The target is a BrnT family toxin from Pseudomonadota.

Target sequence: MDYIKKKEFEWDEDKNSKCKKLRGFQFKDITNAFLDPHRCITPDTRHDYGEERFELLAKHDEILFVVIYTFREEAIRIISARKANEREKKRYKNHAHYG

Starting minibinder sequence: QKLTKSERSTLANLFLFRISIVVGMMKKASPEVLLPMLEYLKEELANSGLSERLKENFMDMIEAIEKEVKKRQ

Computed backbone of the complex, before any changes:
Amino acid sequence: MDYIKKKEFEWDEDKNSKCKKLRGFQFKDITNAFLDPHRCITPDTRHDYGEERFELLAKHDEILFVVIYTFREEAIRIISARKANEREKKRYKNHAHYG
Amino acid sequence: QKLTKSERSTLANLFLFRISIVVGMMKKASPEVLLPMLEYLKEELANSGLSERLKENFMDMIEAIEKEVKKRQ
Repeated sequence: MDYIKKKEFEWDEDKNSKCKKLRGFQFKDITNAFLDPHRCITPDTRHDYGEERFELLAKHDEILFVVIYTFREEAIRIISARKANEREKKRYKNHAHYG
Repeated sequence: QKLTKSERSTLANLFLFRISIVVGMMKKASPEVLLPMLEYLKEELANSGLSERLKENFMDMIEAIEKEVKKRQ
């Protein structure tokens, strides 16, 4: 079930194409991860981006993803996405089990 | 009275969370429970300090969920 339409999100198309080539998925394929009820969200404060960025740790189709995003006036902007590593999978399981 | 950029982001994340809770409930809860929850969420969203475009985007998500819930009636 797809509750999220394409126009609700935006991204840099070069980053999306790179993700498709290198990681085998497109940003449009994982937007439903934003509605995972067990997701973890953490502020991304690694740099001064001039905007607030967030890290989403969330499932789509039983695969756990790490998505960096921000809110723009017109859309949720996906900055980057990748599959989670083993440490992140443990963090998600711990959150989902007790959360 | 105007929300800061940070406050708008926090609010937007809270709406995403609230929407995700309804999605998580769809397997177990009836439309009689879910539809009033969706109506309250729409009202709160409309009265929020989010930008009009972001409100429209979240409203589209809620309406898609509402349509799916109504199919189960």

All structures and binding changes here are computed predictions, not laboratory measurements.

## Step 1: Positions 6, 19 and 53

In silico, the S6A, I19V, R53P variant's affinity declines relative to the starting design. On binder helix 1, Ala6 still touches the target's Glu52 but loses serine's hydrogen bond, while Val19 keeps the contact with target Leu35. On helix 3, Pro53 lies against target Glu74, as arginine did. The missing hydrogen bond or proline's strain on a helix could be responsible. The start remains the working design.

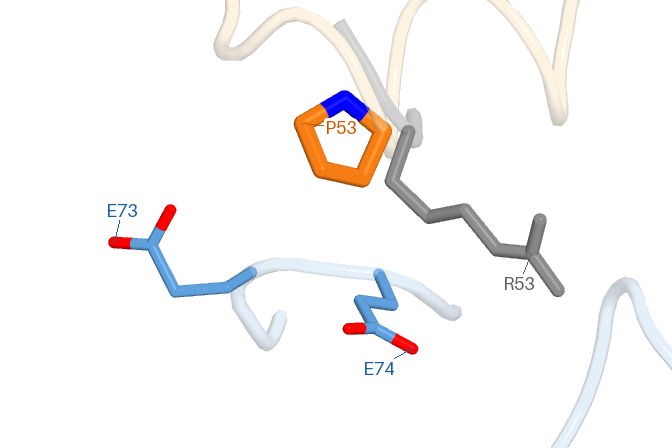
R53P beside target Glu73 and Glu74, with the old side chain gray, the new one orange and target residues blue. In every panel, a dashed line is a polar contact in that particular model; the text follows the consensus of the predictions, so the two can differ.

## Step 2: Positions 5, 53 and 60

The K5R, R53K, D60S variant is predicted to bind about the same as the working design. Binder position 5 still only grazes the target, and Lys53 preserves both the positive charge and the contact with target Glu74. Ser60 replaces a like-charge pairing with target Glu8 by a hydrogen bond. That looks helpful, but the set brings no net gain and is dropped.

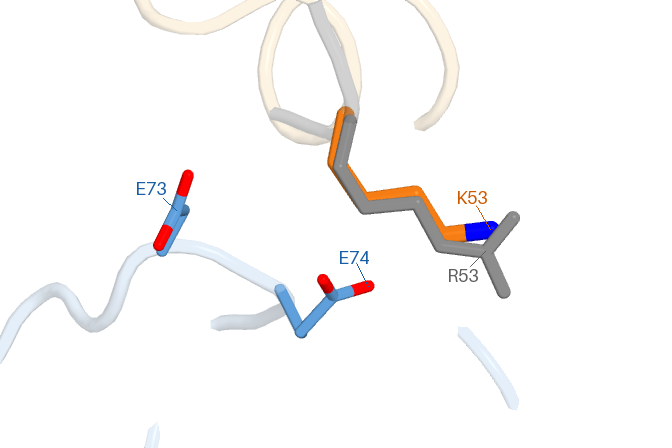
R53K near target Glu73 and Glu74.

## Step 3: Positions 12 and 17

The thing to know about A12V with F17D is that the pair greatly weakens the predicted interaction. In the working design, Ala12 rests on target Phe71 and Phe17 on target Arg39. The variant has no reliable bound structure, so explanations are tentative: branched valine may crowd Phe71, and aspartate, despite its complementary charge, lacks a ring to lay against arginine.

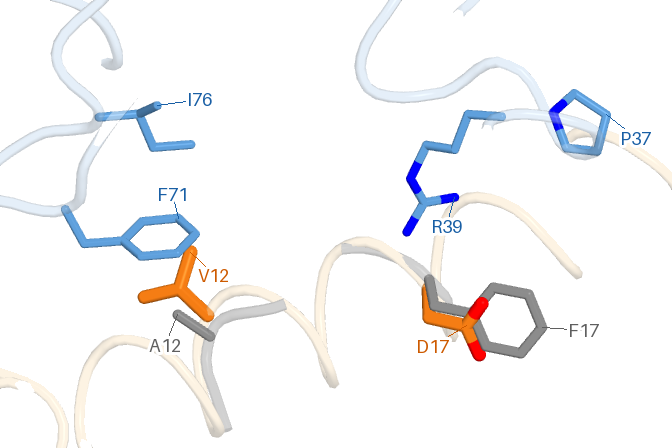
A12V and F17D with target Pro37, Arg39, Phe71 and Ile76.

## Step 4: Positions 9 and 57

The S9D, N57Q variant's computed affinity is lower than the working design's. Asp9 keeps serine's contact with target Phe54 and adds Phe71, but brings a negative charge close to target Glu52. Gln57 trades a hydrogen bond to the backbone of target Glu74 for bonds to the backbones of Glu8 and Ile76. Repulsion at position 9 plausibly outweighs the new contacts, and neither swap stays.

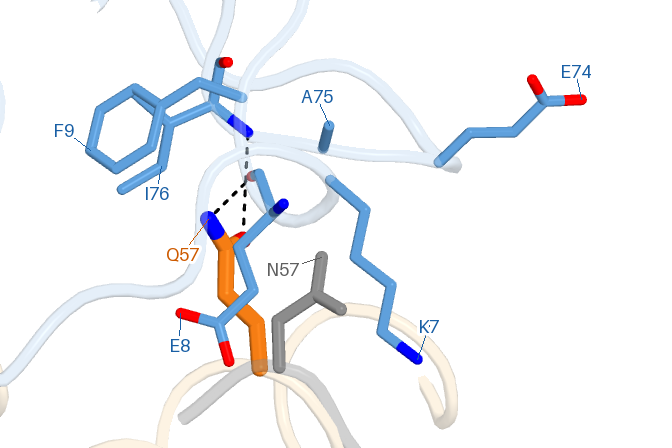
N57Q among target Glu8, Glu74, Ala75 and Ile76.

## Step 5: Positions 12 and 13

The A12K, N13L variant is predicted to bind far less avidly than the working design, with no dependable placement on the target. The binder's Asn13 hydrogen-bonds to target Tyr69 and Arg39 and sits against Phe71. Leucine's side chain cannot form hydrogen bonds, while Lys12 puts a long, charged group where a methyl met Phe71. Either could disrupt this patch.

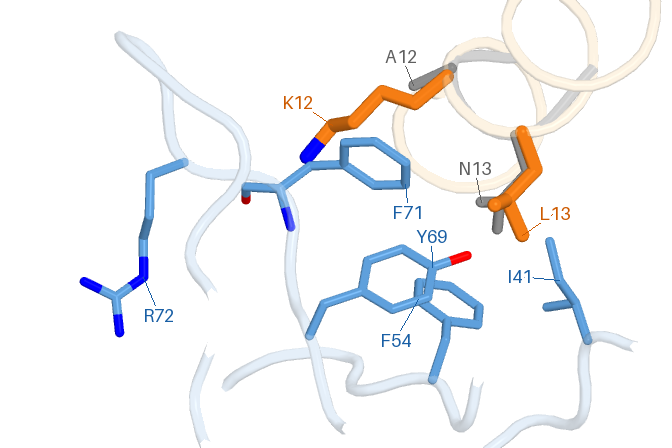
N13L and A12K, laid onto the earlier design's pose, near target Phe54, Tyr69 and Phe71.

## Step 6: Positions 58 and 64

With F58I and A64S applied, modelled binding is sharply reduced and the complex becomes uncertain. Ala64 on binder helix 3 contacts target Tyr3, whose ring may suit polar serine less well. The binder's Phe58 only brushes target Phe71 and Ile76, so any cost of replacing it might arise in the binder's own fold.

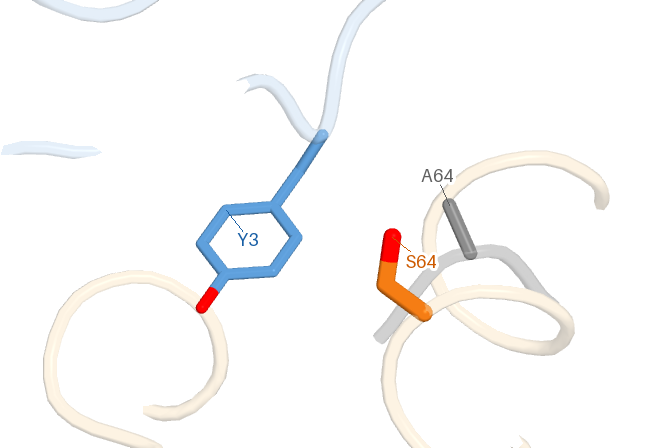
A64S, laid onto the earlier design's pose, beside target Tyr3.

## Step 7: Positions 8 and 20

In silico, the R8Y, S20A variant's affinity improves over the working design. Arg8 had no consistent target contact, and Tyr8 just reaches target Phe71. Ala20 sits against target Leu35, as serine did; alanine favors helices and is probably a better neighbor for leucine. Elsewhere, the binder's Arg53 gains a salt bridge with target Glu74. The contributions cannot be separated, and both swaps enter the working design.

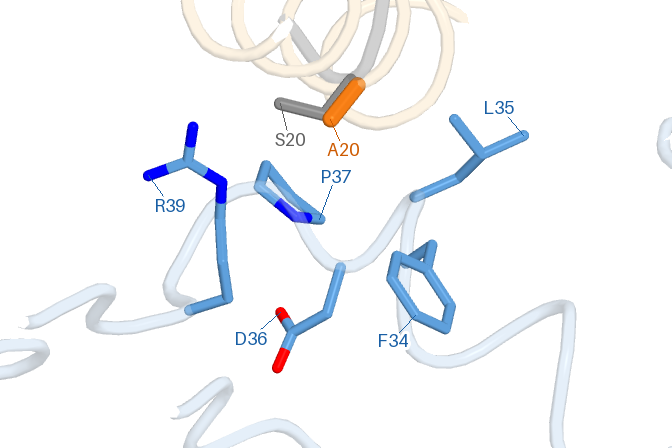
S20A beside target Phe34, Leu35 and Pro37.

## Step 8: Positions 9 and 57

The S9N, N57I variant is predicted to bind tighter than the working design. Asn9 contacts target Phe54 and Phe71, as Asp9 did, but its neutral amide hydrogen-bonds to Glu52, consistent with charge having been the earlier problem. Ile57 gives up the backbone bond to target Glu74 and lies against Glu8 and Ala75. Some contacts disappear, including binder Leu16 with target Ile76 and a salt bridge from binder Asp60 to target Lys7. Both swaps are carried forward.

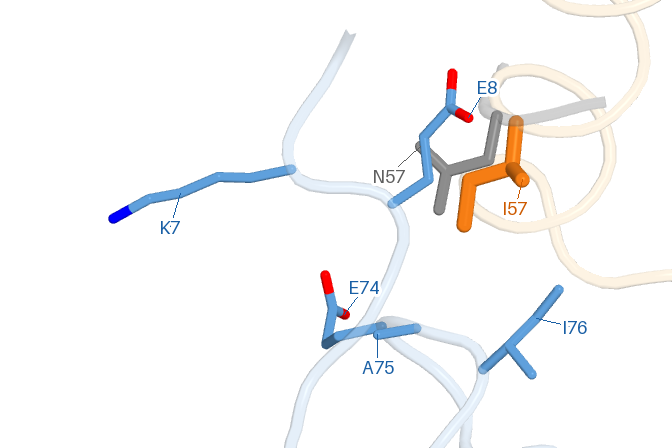
N57I among target Glu8, Glu74 and Ala75.

## Step 9: Positions 13, 16 and 60

Together, N13L, L16Y and D60N greatly weaken the predicted interaction, leaving no trustworthy bound arrangement. Leu13 again removes the group that bonds to target Tyr69, and tyrosine may be too large where the binder's Leu16 meets target Phe71. Asn60 would remove the like charge near target Glu8, but any benefit is hidden. The working design stands.

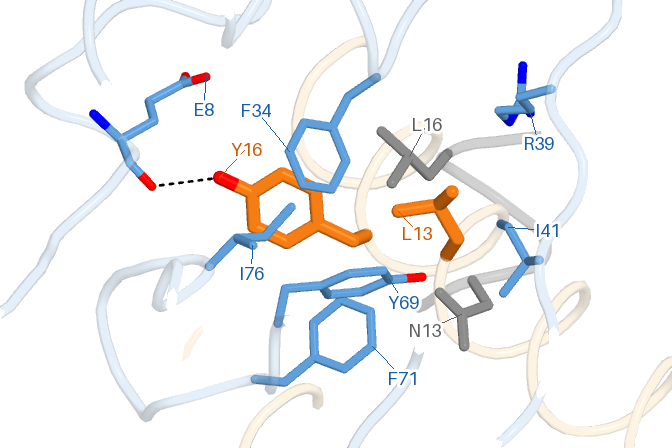
N13L and L16Y near target Tyr69, Phe71 and Ile76.

## Step 10: Positions 58 and 68

The F58V, E68S variant's modelled affinity is much lower than the working design's, and its position on the target is unclear. Serine may be too short to keep Glu68's contact with target Tyr3. Valine, like isoleucine earlier, removes the binder's Phe58 ring, whose slight target contacts would not explain such a loss.

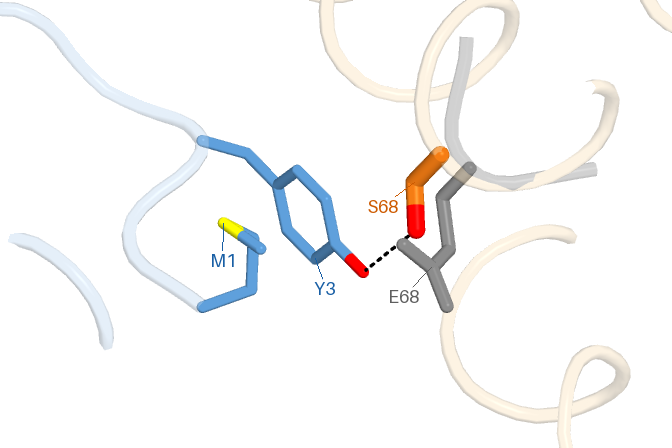
E68S near target Met1 and Tyr3.

## Step 11: Positions 13 and 64

The N13A, A64Q variant is expected to bind far less avidly than the working design, again without a credible complex. Ala13 cannot hydrogen-bond to target Tyr69 and offers Phe71 less surface. Gln64 puts a polar amide where alanine met target Tyr3. Either change may contribute.

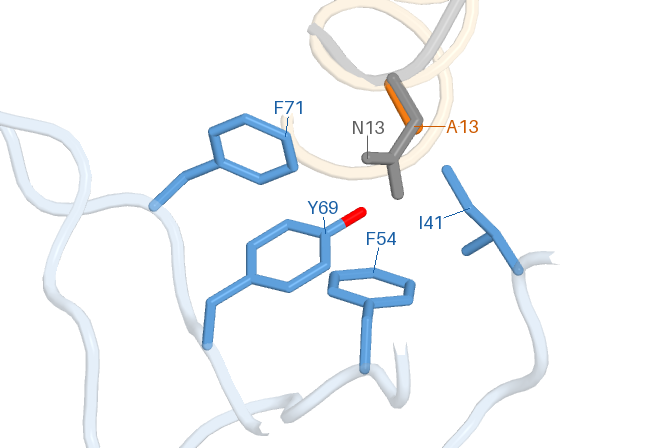
N13A with target Ile41, Phe54, Tyr69 and Phe71.

## Step 12: Positions 13 and 23

With N13W and V23W applied, predicted binding is greatly reduced, and no convincing pose emerges. Both swaps put the largest side chain on the binding face of helix 1, where Asn13 meets target Tyr69 and Phe71 and Val23 meets target Tyr3. Crowding is a reasonable guess.

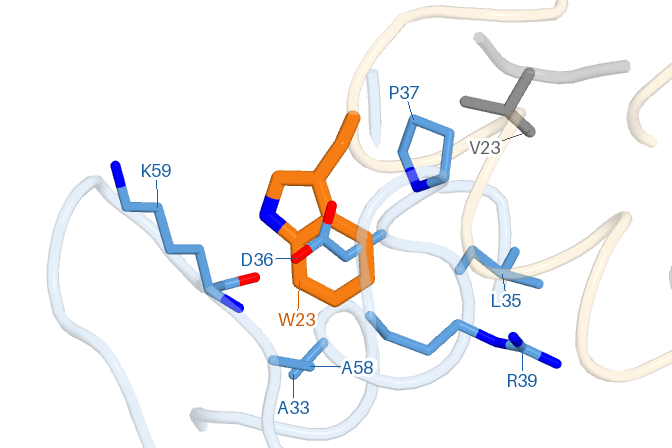
V23W, laid onto the earlier design's pose, near target Leu35, Pro37 and Arg39.

## Step 13: Positions 13, 64 and 68

In silico, the N13D, A64I, E68H variant's affinity falls steeply relative to the working design. Yet Asp13 retains the hydrogen bond to target Tyr69 and the contact with Phe71. Ile64 keeps target Tyr3 and adds Lys5, while His68 shifts from Tyr3 to Met1. These contacts do not explain the drop, though partly burying aspartate's charge among aromatic rings could be costly.

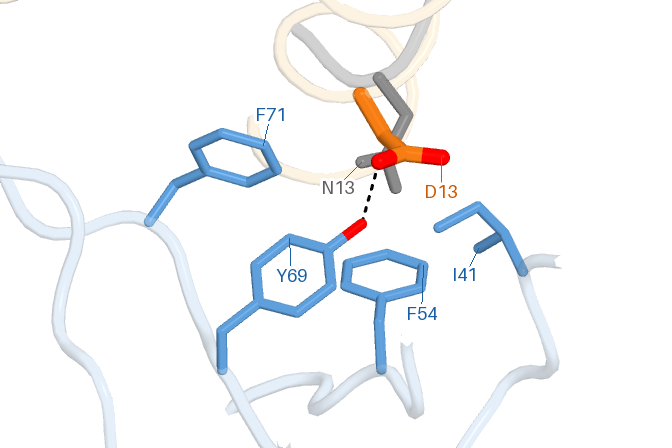
N13D with target Ile41, Phe54, Tyr69 and Phe71.

## Step 14: Positions 5, 60 and 64

The K5E, D60S, A64M variant is predicted to bind tighter than the working design. Where lysine only skimmed target Glu52, Glu5 lies against it and hydrogen-bonds to its backbone, despite their like charges. Ser60 again turns repulsion from target Glu8 into a hydrogen bond. Met64 spans target Tyr3 and Lys5, as Ile64 did, but its flexible, unbranched chain may fit more easily. No swap can take sole credit, and all three join the working design.

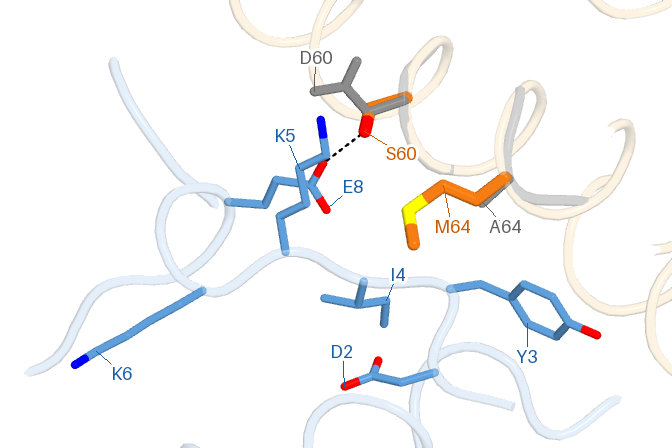
A64M and D60S near target Tyr3, Lys5 and Glu8.

## Step 15: Positions 13 and 17

N13D with F17E severely weakens the predicted interaction, and the binding mode is unresolved. Asp13 again brings charge beside target Tyr69 and Phe71. Glu17 could in principle pair with target Arg39, but as in step 3, a variant with an acid in place of that ring fares poorly.

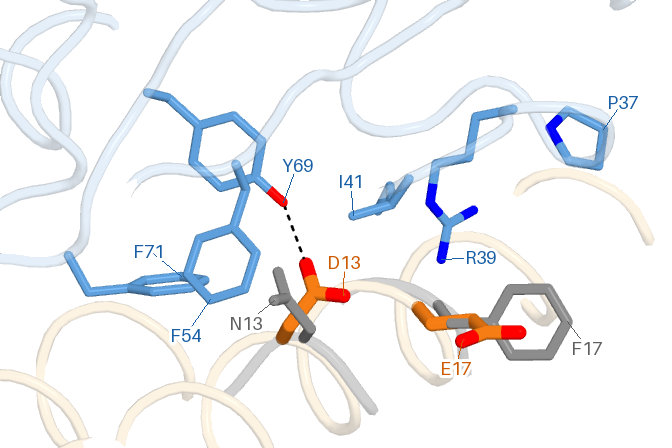
N13D and F17E near target Arg39, Tyr69 and Phe71.

## Step 16: Positions 17 and 58

The F17Y, F58H variant's computed affinity is far lower than the working design's, with no well-defined complex. Tyr17 only adds a hydroxyl to the ring that rests on target Arg39. His58 is smaller and more polar than phenylalanine and might unsettle the binder's core, although the tyrosine cannot be ruled out.

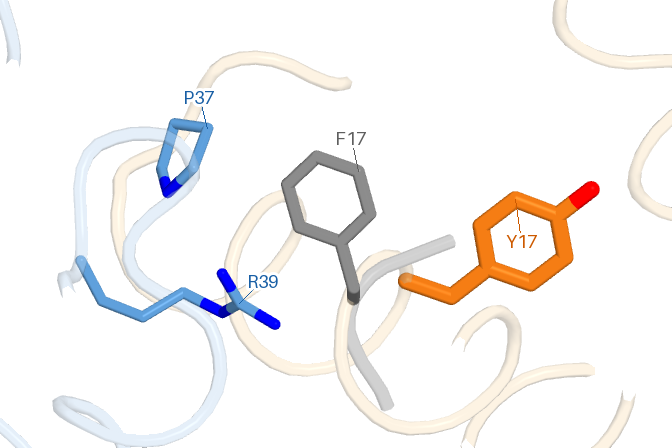
F17Y, laid onto the earlier design's pose, beside target Pro37 and Arg39.

## What the target favors

The best design comes from step 14 and carries K5E, R8Y, S9N, S20A, N57I, D60S and A64M. Its interface is confidently modelled, and its predicted binding is far better than the start's.

Final sequence: QKLTESEYNTLANLFLFRIAIVVGMMKKASPEVLLPMLEYLKEELANSGLSERLKEIFMSMIEMIEKEVKKRQ

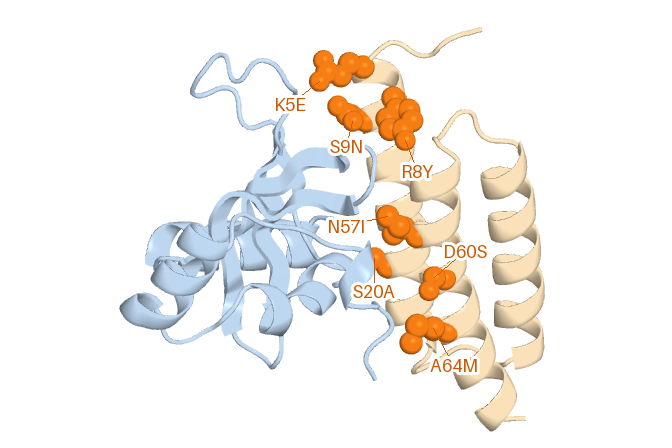
The final complex, with the target pale blue, the binder pale orange and side chains that differ from the start as orange spheres.

On binder helix 1, the predictions favor hydrogen-bonding groups at positions 5, 6 and 9 facing target Glu52, with 9 uncharged. Small Ala12 and neutral Asn13 meet target Phe71, and Asn13 also bonds to Tyr69. Phe17 covers target Arg39, while nonpolar Ile19, Ala20, Val23 and Met26 line the Leu35 and Tyr3 surface.

On helix 3, they favor Arg53 beside target Glu74 and a small, neutral hydrogen-bonding residue at 60 beside Glu8. Hydrophobic side chains do the rest: Leu54 on target Phe71, Ile57 on Glu8 and Ala75, Met61 on Ile4, and Met64 and Ile65 on Tyr3.

The predictions argue against replacing binder Ala12, Asn13, Phe17 or Phe58, since every variant that does so fares far worse. They also discourage aspartate at 9, proline at 53, added bulk at 16 or 23, and polar residues at 64. Because swaps always come in groups, these are patterns across variants, and the effect of any single swap remains an inference.